# Mutations in a minibinder against a Desemzia incerta response regulator

The target was a response regulator from Desemzia incerta, possibly a single domain of the protein.

Target sequence: MNHKQRVKISIIDEDPIFLSALYHTLDSIDSEIYPIELKTFSDGLLFINDEWSLSNQPQIIILNDFLPKKSGLELIQLLRKRPENKNDNIIMMTQGISEDDIIFAYKSGIDFHLRKPFSLRVFKARMESMIGRIGKYE

Starting binder sequence: SRKEEFIERVLELARPEIKRLLREGGVPEEDVEEVADELIEQIREPLERYVEMVDDPDDLENEREFVLAALDYVRQVLEKIRRQ

Structure prediction before any mutation:
């Protein structure tokens, strides 16, 4: 309570405009209340191979279901096998996938499914809530 | 429609800043309008994809974030040209 950890947030999406819009949405969060470190990636291999992905800080990984080279599901499966990311909070953004694919994503290890379309204002509020819970620690 | 109004509002707000970035990036004044038009059409496509997903018009209250995203895109394009 007296000491907040900074939460690392990674956003992975190949759409440069949407990726940047998400970035600016989260960058607008009051860092005095919700201390975060934020980085974006255009594909999952860039994220996995970046030292940024290896962290002793709490981490939230927001990834699109469709990604070049390795799909969102493939990336999730890789991340859950890595000790550094095994306990990270993974949010998968989706559009138009089947209920069976959503169920499989949860079985593969996502913590939350965020179906497009979603309000960026609501997204910001949800992320603030999550950051506050994760960064409050023991 | 509200979806079309959102797109045009974002592009309208971004256009003066896009032109400023082009000038700072060394684009000759006689070319600024044509280059800005081309970039705006490149930015329009992802905006159209976004609004196509939106069912509730109230979700279209994020013009600022998309204006900033448009400018980031232009900076990336200019950086690639500079390195070539």
């Amino acid at each position: 309570m007296n000491h907040k950890q900074r939460v690392k947030i990674s956003i992975i999406d190949e759409d440069p405009i949407f990726l940047s819009a998400l970035y600016h949405t989260l960058d607008s969060i009051d860092s005095e209340i919700y201390p975060i470190e934020l980085k974006t990636f255009s594909d999952g291999l860039l994220f996995i191979n970046d030292e940024w992905s290896l962290s002793n800080q709490p981490q939230i990984i927001i990834l699109n279901d469709f990604l070049p080279k390795k799909s969102g599901l493939e990336l999730i499966q890789l991340l859950r096998k890595r000790p550094e990311n095994k306990n990270d909070n993974i949010i998968m953004m989706t559009q138009g996938i089947s209920e069976d694919d959503i169920i499989f994503a949860y079985k593969s290890g996502i913590d939350f499914h965020l179906r497009k379309p979603f309000s960026l204002r609501v997204f910001k509020a949800r992320m603030e809530s999550m950051i506050g819970r994760i960064g409050k620690y023991e | 429609s509200r979806k079309e109004e959102f797109i045009e509002r974002v592009l309208e707000l971004a256009r003066p800043e896009i032109k400023r970035l082009l000038r700072e990036g060394g684009v000759p004044e006689e070319d600024v309008e044509e280059v800005a038009d081309e970039l705006i059409e490149q930015i329009r496509e992802p905006l159209e994809r976004y609004v196509e997903m939106v069912d509730d018009p109230d979700d279209l209250e994020n013009e600022r974030e998309f204006v900033l995203a448009a400018l980031d895109y232009v900076r990336q394009v200019l950086e690639k040209i500079r390195r070539q």

All structures and binding outcomes described here are computed predictions, not experimental measurements.

## Helix 2 and the middle of helix 3

The first design carried E52N, at a position in binder helix 2 that had no persistent contact with the target. It ranked level with the starting design, which remained the running best. N52 also stayed clear of the target, and binder D59 lost its contact with target S119.

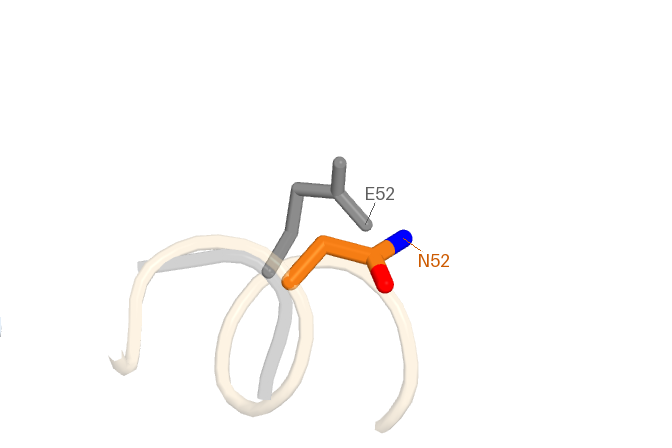
E52N, with no target residue near enough to draw; close-ups show old side chains in gray, new ones in orange and target residues in blue. In every panel, a dashed line is a polar contact in that particular model; only those that persist from model to model count as bonds in the text.

F66M replaced a helix 3 ring that lay against target I17 and A21. The design ranked worse and was dropped. It could not be placed reliably on the target, suggesting that a flexible methionine filled this hydrophobic site less well than phenylalanine.

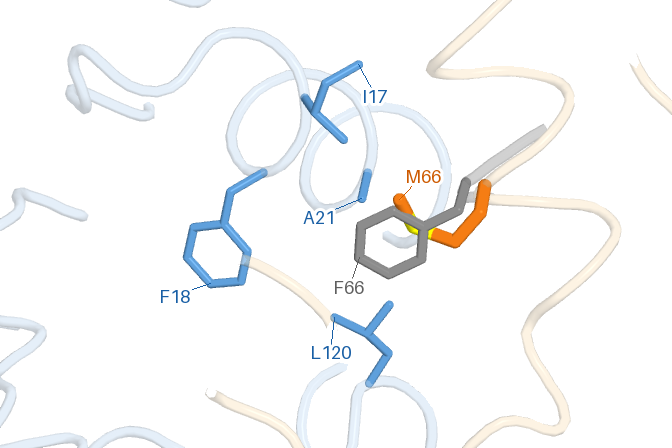
F66M with target I17, F18, A21 and L120.

E52N/E65I combined the earlier helix 2 mutation with one in helix 3, where E65 had rested against target A21, H24 and T25. The pair was predicted to be beneficial and became the running best. I65 contacted A21 and H24, while N52 grazed target P117. Among other shifts, binder M53 gained target F18 and binder Y73 gained target P16, while binder E61 lost its salt bridge to target R121. Since E52N alone had been neutral, the gain probably came from I65, which put a nonpolar side chain in place of a charge beside A21.

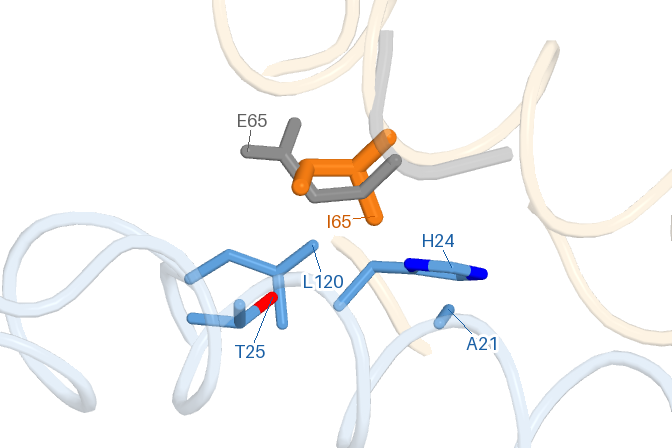
E65I with target A21, H24, T25 and L120.

F66Y/A69Q altered neighboring positions on helix 3, both of which touched target I17 and A21, with A69 also meeting S20. This design ranked far worse and was discarded. No dependable binding geometry emerged. Added bulk and polarity may have disrupted a close fit, although the two effects could not be separated.

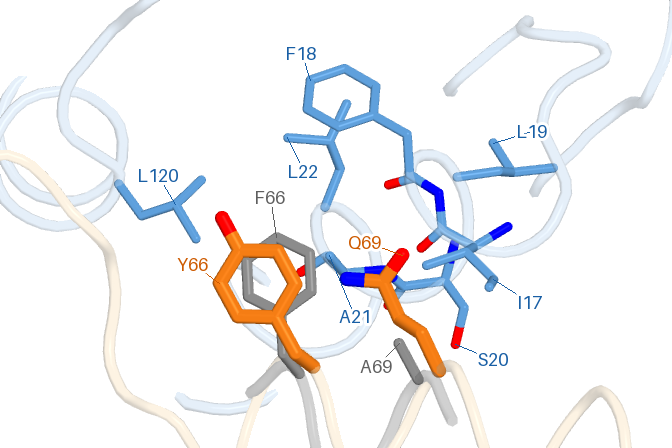
F66Y/A69Q laid onto the earlier design's pose, with target residues including I17, S20, A21 and L120.

## Binder loops and the surroundings of target I17

V27I enlarged a binder loop residue that had no regular target contact. The mutation was predicted to be neutral and was not kept. I27 likewise remained away from the interface.

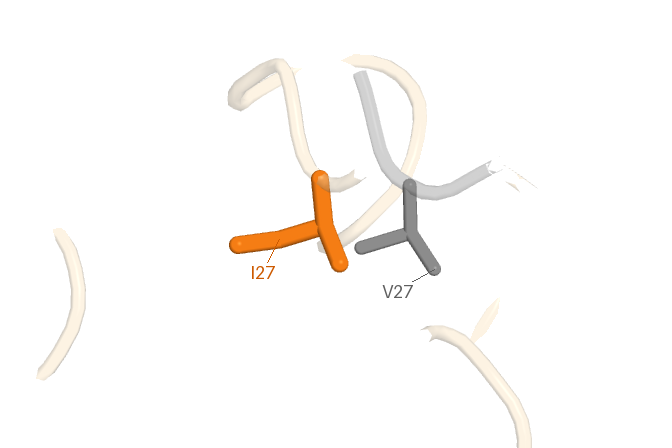
V27I, with no target residue close enough to draw.

D55E lengthened a binder loop residue that lay along target P117, F118 and S119, with hydrogen bonds to the backbones of the last two. The ranking was essentially unchanged, so D55 stayed. E55 lost the bond to S119 but retained the packing and the backbone-to-backbone bond with F118, which may explain the tolerance.

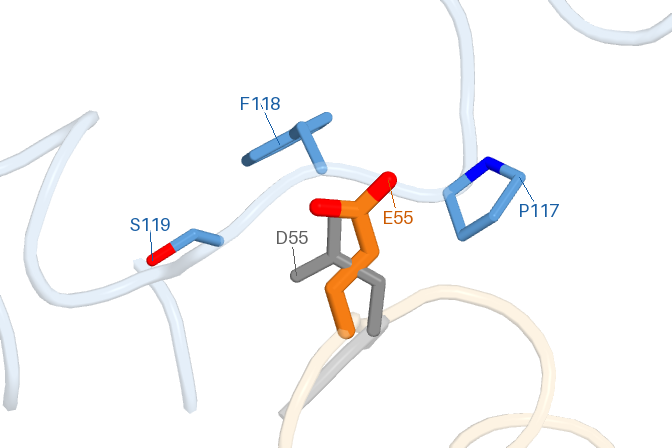
D55E with target P117, F118 and S119.

P46G removed a helix 2 proline that pressed against target I17. The design ranked better and became the running best. G46 only brushed I17, while binder F66 gained target L120, and binder M53 and D59 lost target K116 and R121, respectively. Removing the rigid ring may have let the helices settle differently, but the contacts alone did not explain the gain.

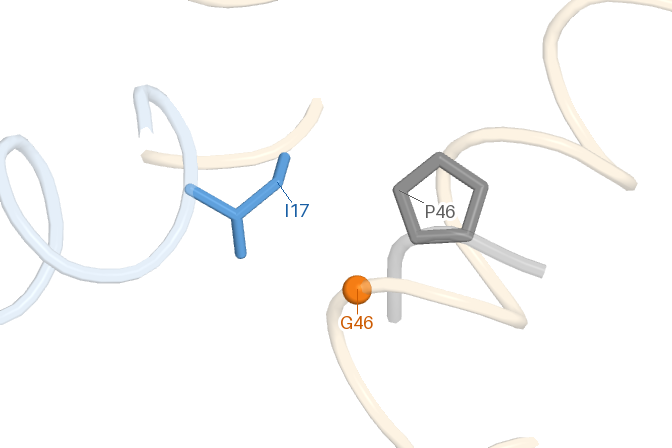
P46G with target I17.

Y50R/Y73R exchanged two binder tyrosines for arginines. Y50 in helix 2 had hydrogen-bonded to target D15 and touched F18, and Y73 in helix 3 had covered target P16 and I17. The pair was predicted to be strongly deleterious and was set aside. R50 formed a salt bridge with D15 but left F18, R73 made no lasting contact, and binder F66 lost target L120. The new charge pair apparently could not offset the lost hydrophobic packing.

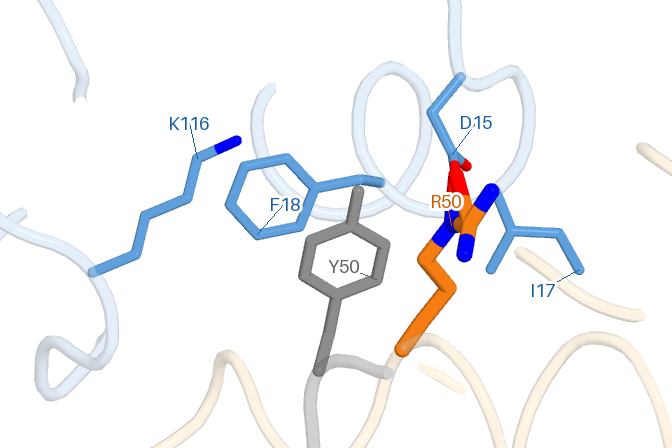
Y50R with target D15, I17, F18 and K116.

## Helix 3 along target P16 to H24

L68R introduced a charge where the binder's leucine lay against target H24. It ranked worse, and L68 was retained. R68 still touched H24 but added no salt bridge or hydrogen bond, so the compact, nonpolar leucine was probably the better partner for the histidine ring.

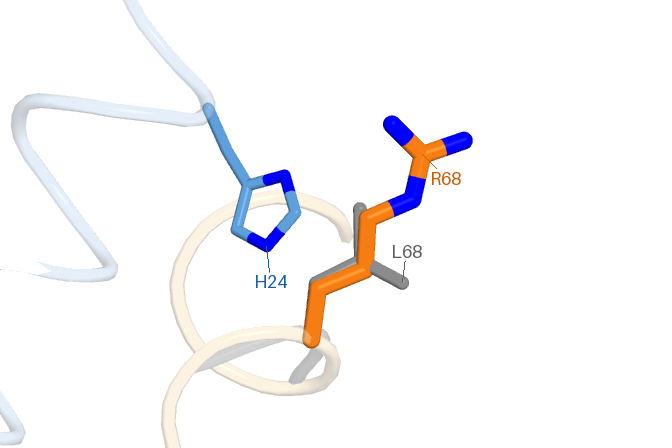
L68R with target H24.

A69H put a ring in place of the binder methyl group that now rested on target S20. The mutation was predicted to be strongly deleterious and was rejected. The binder's position became uncertain, as it had in the design containing A69Q. The two helices probably approached too closely here to admit a large side chain.

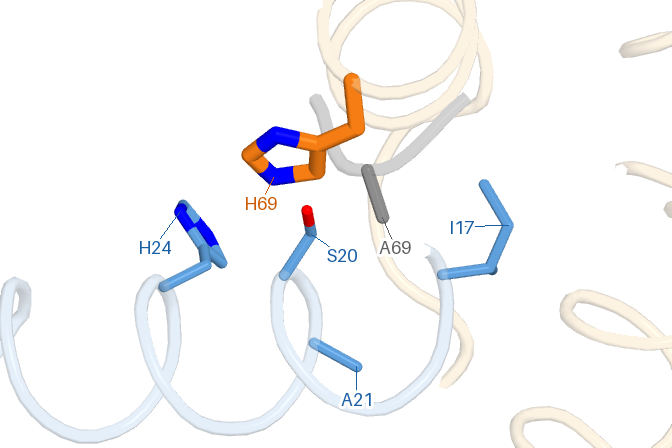
A69H with target I17, S20, A21 and H24.

In F66Y/L68F, the binder's original phenylalanine had contacted target A21 and L120, and its leucine had contacted target H24. The result ranked far worse, leaving the running best in place. Both new residues kept those partners, so the contacts did not account for the decline. A buried hydroxyl at 66 or an ill-fitting ring at 68 could each have contributed.

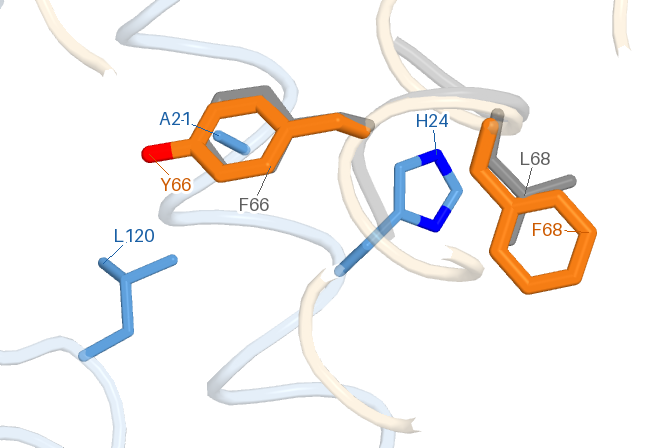
F66Y/L68F with target A21, H24 and L120.

Q76M changed a glutamine farther along helix 3 that only skimmed target P16. The mutation was predicted to be beneficial and was carried into the running best. M76 made fuller contact with P16, and binder M53 regained target K116. A nonpolar side chain of similar length likely suited the proline ring better than an amide did.

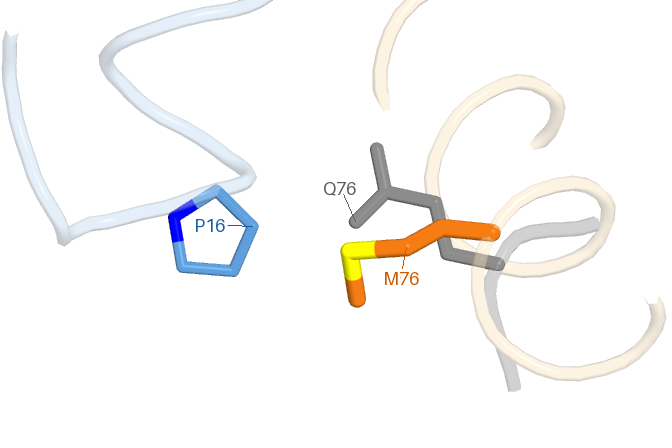
Q76M with target P16.

R49L/L68Y replaced the helix 2 arginine that formed a salt bridge with target D15, together with the binder leucine beside target H24. This design ranked far worse and was not pursued. L49 scarcely reached D15, whereas Y68 stayed against H24. Loss of the salt bridge was a plausible cause, but the larger residue at 68 may also have been costly.

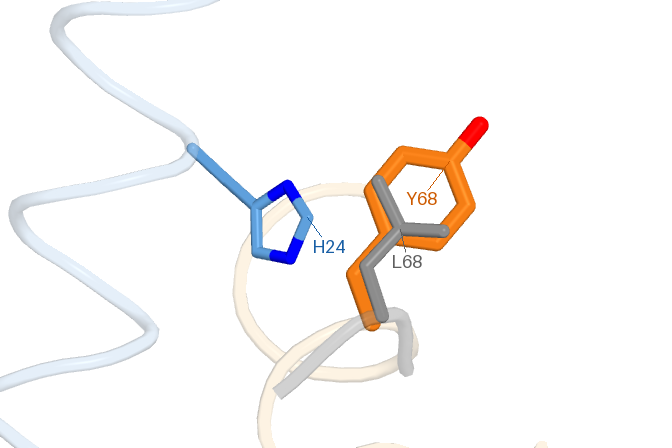
L68Y with target H24.

A69H was then tested on the running best that included M76, with A69 still against target S20. The design ranked far worse, and alanine stayed. Once more the complex could not be modelled with confidence, consistent with a lack of room at this position.

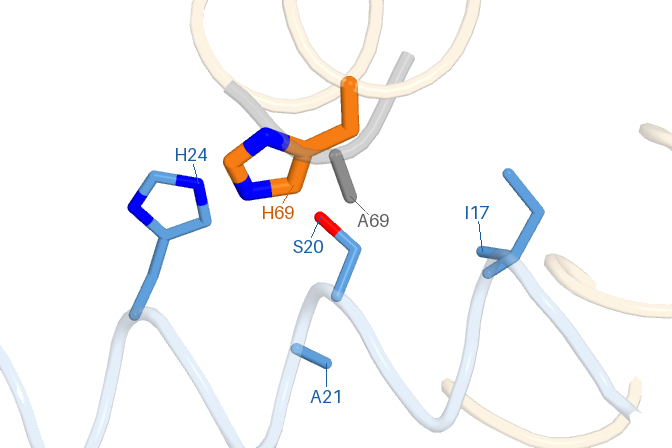
A69H with target I17, S20, A21 and H24.

## The surroundings of target D15 and the interface margins

Y50N shortened the helix 2 tyrosine, which in the current model had only a faint contact with target L120. The design ranked better and took over as the running best. N50 hydrogen-bonded to target D15 and lay against F18, restoring partners that tyrosine had held earlier. Binder I43 lost target I17, and binder M53 lost target K116 and P117. The small amide may have served the acid and the ring together more easily than tyrosine or arginine could.

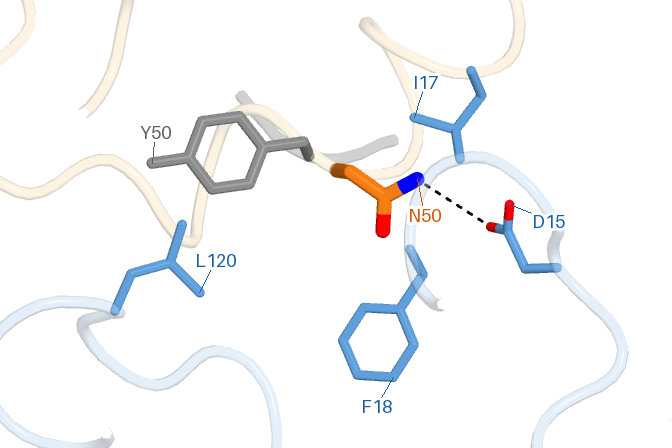
Y50N with target D15, I17, F18 and L120.

R49Y/L68R again changed the binder residues that paired with target D15 and touched target H24. The combination was predicted to be deleterious and was dropped. Y49 traded the salt bridge for a hydrogen bond to target Q95, R68 remained on H24, and binder M53 lost target L120. Because L68R had already ranked worse alone, the effect of R49Y remained unresolved.

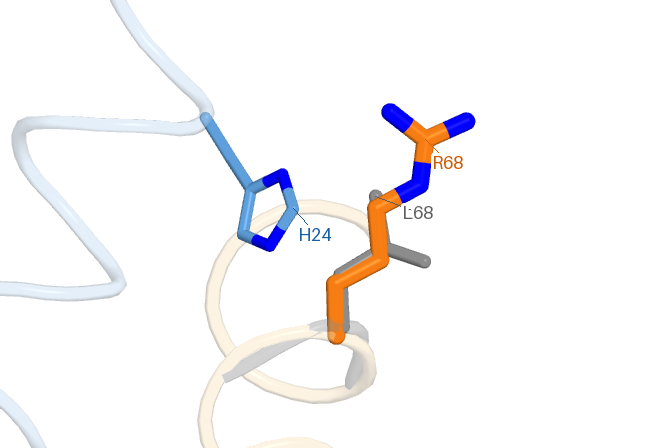
L68R with target H24.

V27I was revisited in the updated binder, where the loop valine still lay outside the interface. Its ranking matched that of the running best, and it was not adopted. The extra carbon again found no target partner.

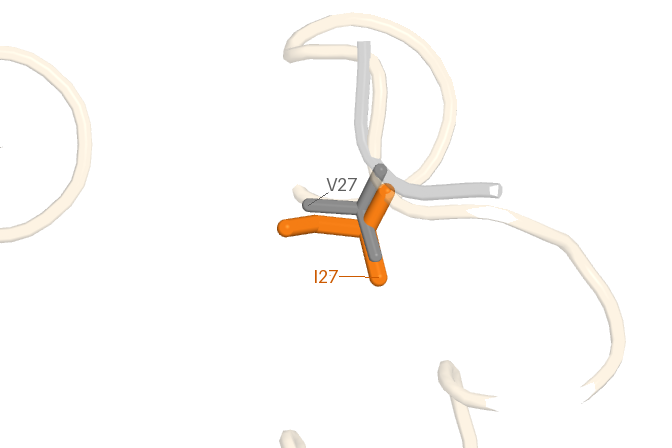
V27I, with no target residue within drawing range.

F66Y/M76Y placed tyrosines at two helix 3 positions, where F66 had contacted target I17, A21 and L120 and M76 had contacted target P16. The design ranked worse and was discarded. Y66 kept A21 and L120 but lost I17, Y76 had no stable partner, and binder M53 exchanged target L120 for P117. Reduced hydrophobic packing at either mutated site could explain the result.

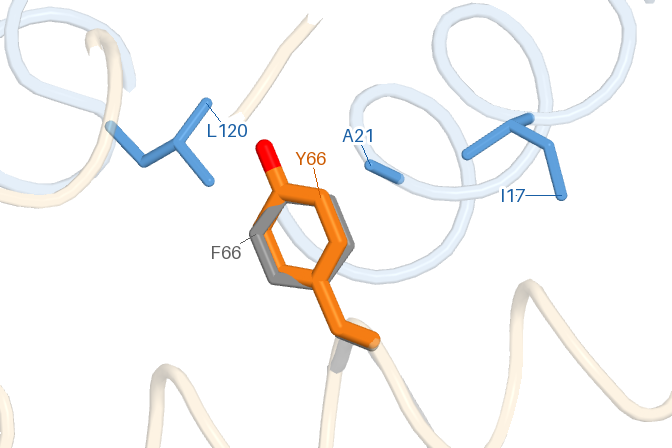
F66Y with target I17, A21 and L120.

E45A removed a helix 2 charge that had no sustained contact with the target. The mutation was predicted to be neutral and was not retained. A45 did not engage the target either, which fitted the lack of effect.

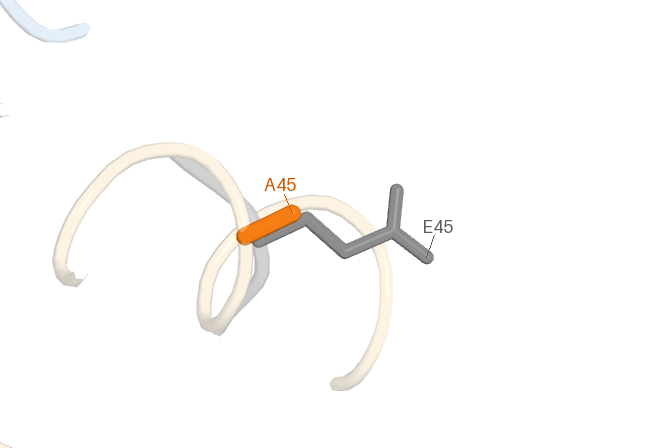
E45A, with no target residue near enough to show.

## The complex and the target's preferences

The best design overall carried P46G/Y50N/E52N/E65I/Q76M. It ranked far better than the starting design, and its interface was predicted with confidence.

Final binder sequence: SRKEEFIERVLELARPEIKRLLREGGVPEEDVEEVADELIEQIREGLERNVNMVDDPDDLENERIFVLAALDYVRMVLEKIRRQ

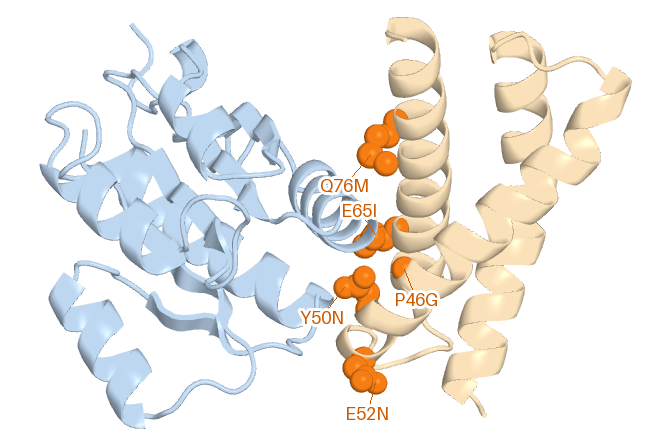
The whole final complex, with the target in pale blue, the binder in pale orange and side chains that differ from the start as orange spheres.

The predictions favored a closely fitted, largely nonpolar binder helix 3 along the target's P16 to T25 stretch. This meant phenylalanine at binder position 66 against target I17, A21 and L120, isoleucine at 65 over A21 and T25, leucine at 68 beside H24, and a small alanine at 69 against S20. Binder Y73 and M76 covered target P16, with Y73 also reaching I17. Binder D72, which was never varied, hydrogen-bonded to target S20 and H24.

On helix 2, the predictions favored a positive charge at 49 and a small hydrogen-bonding side chain at 50, both facing target D15, along with glycine rather than proline at 46. Binder M53 lay against target F18, F118 and L120, and the acidic binder loop residues D55 and D59 formed salt bridges with target R121. Individual mutations at binder positions 27, 45, 52 and 55 made little difference.

The clearest changes to avoid, by these predictions, were histidine at 69, methionine at 66 and arginine at 68. Glutamine at 69, tyrosine at 66 or 76, aromatic residues at 68, arginine at 50 or 73, and replacement of R49 also appeared only in lower-ranked designs, but always alongside another mutation, so their individual costs remained uncertain.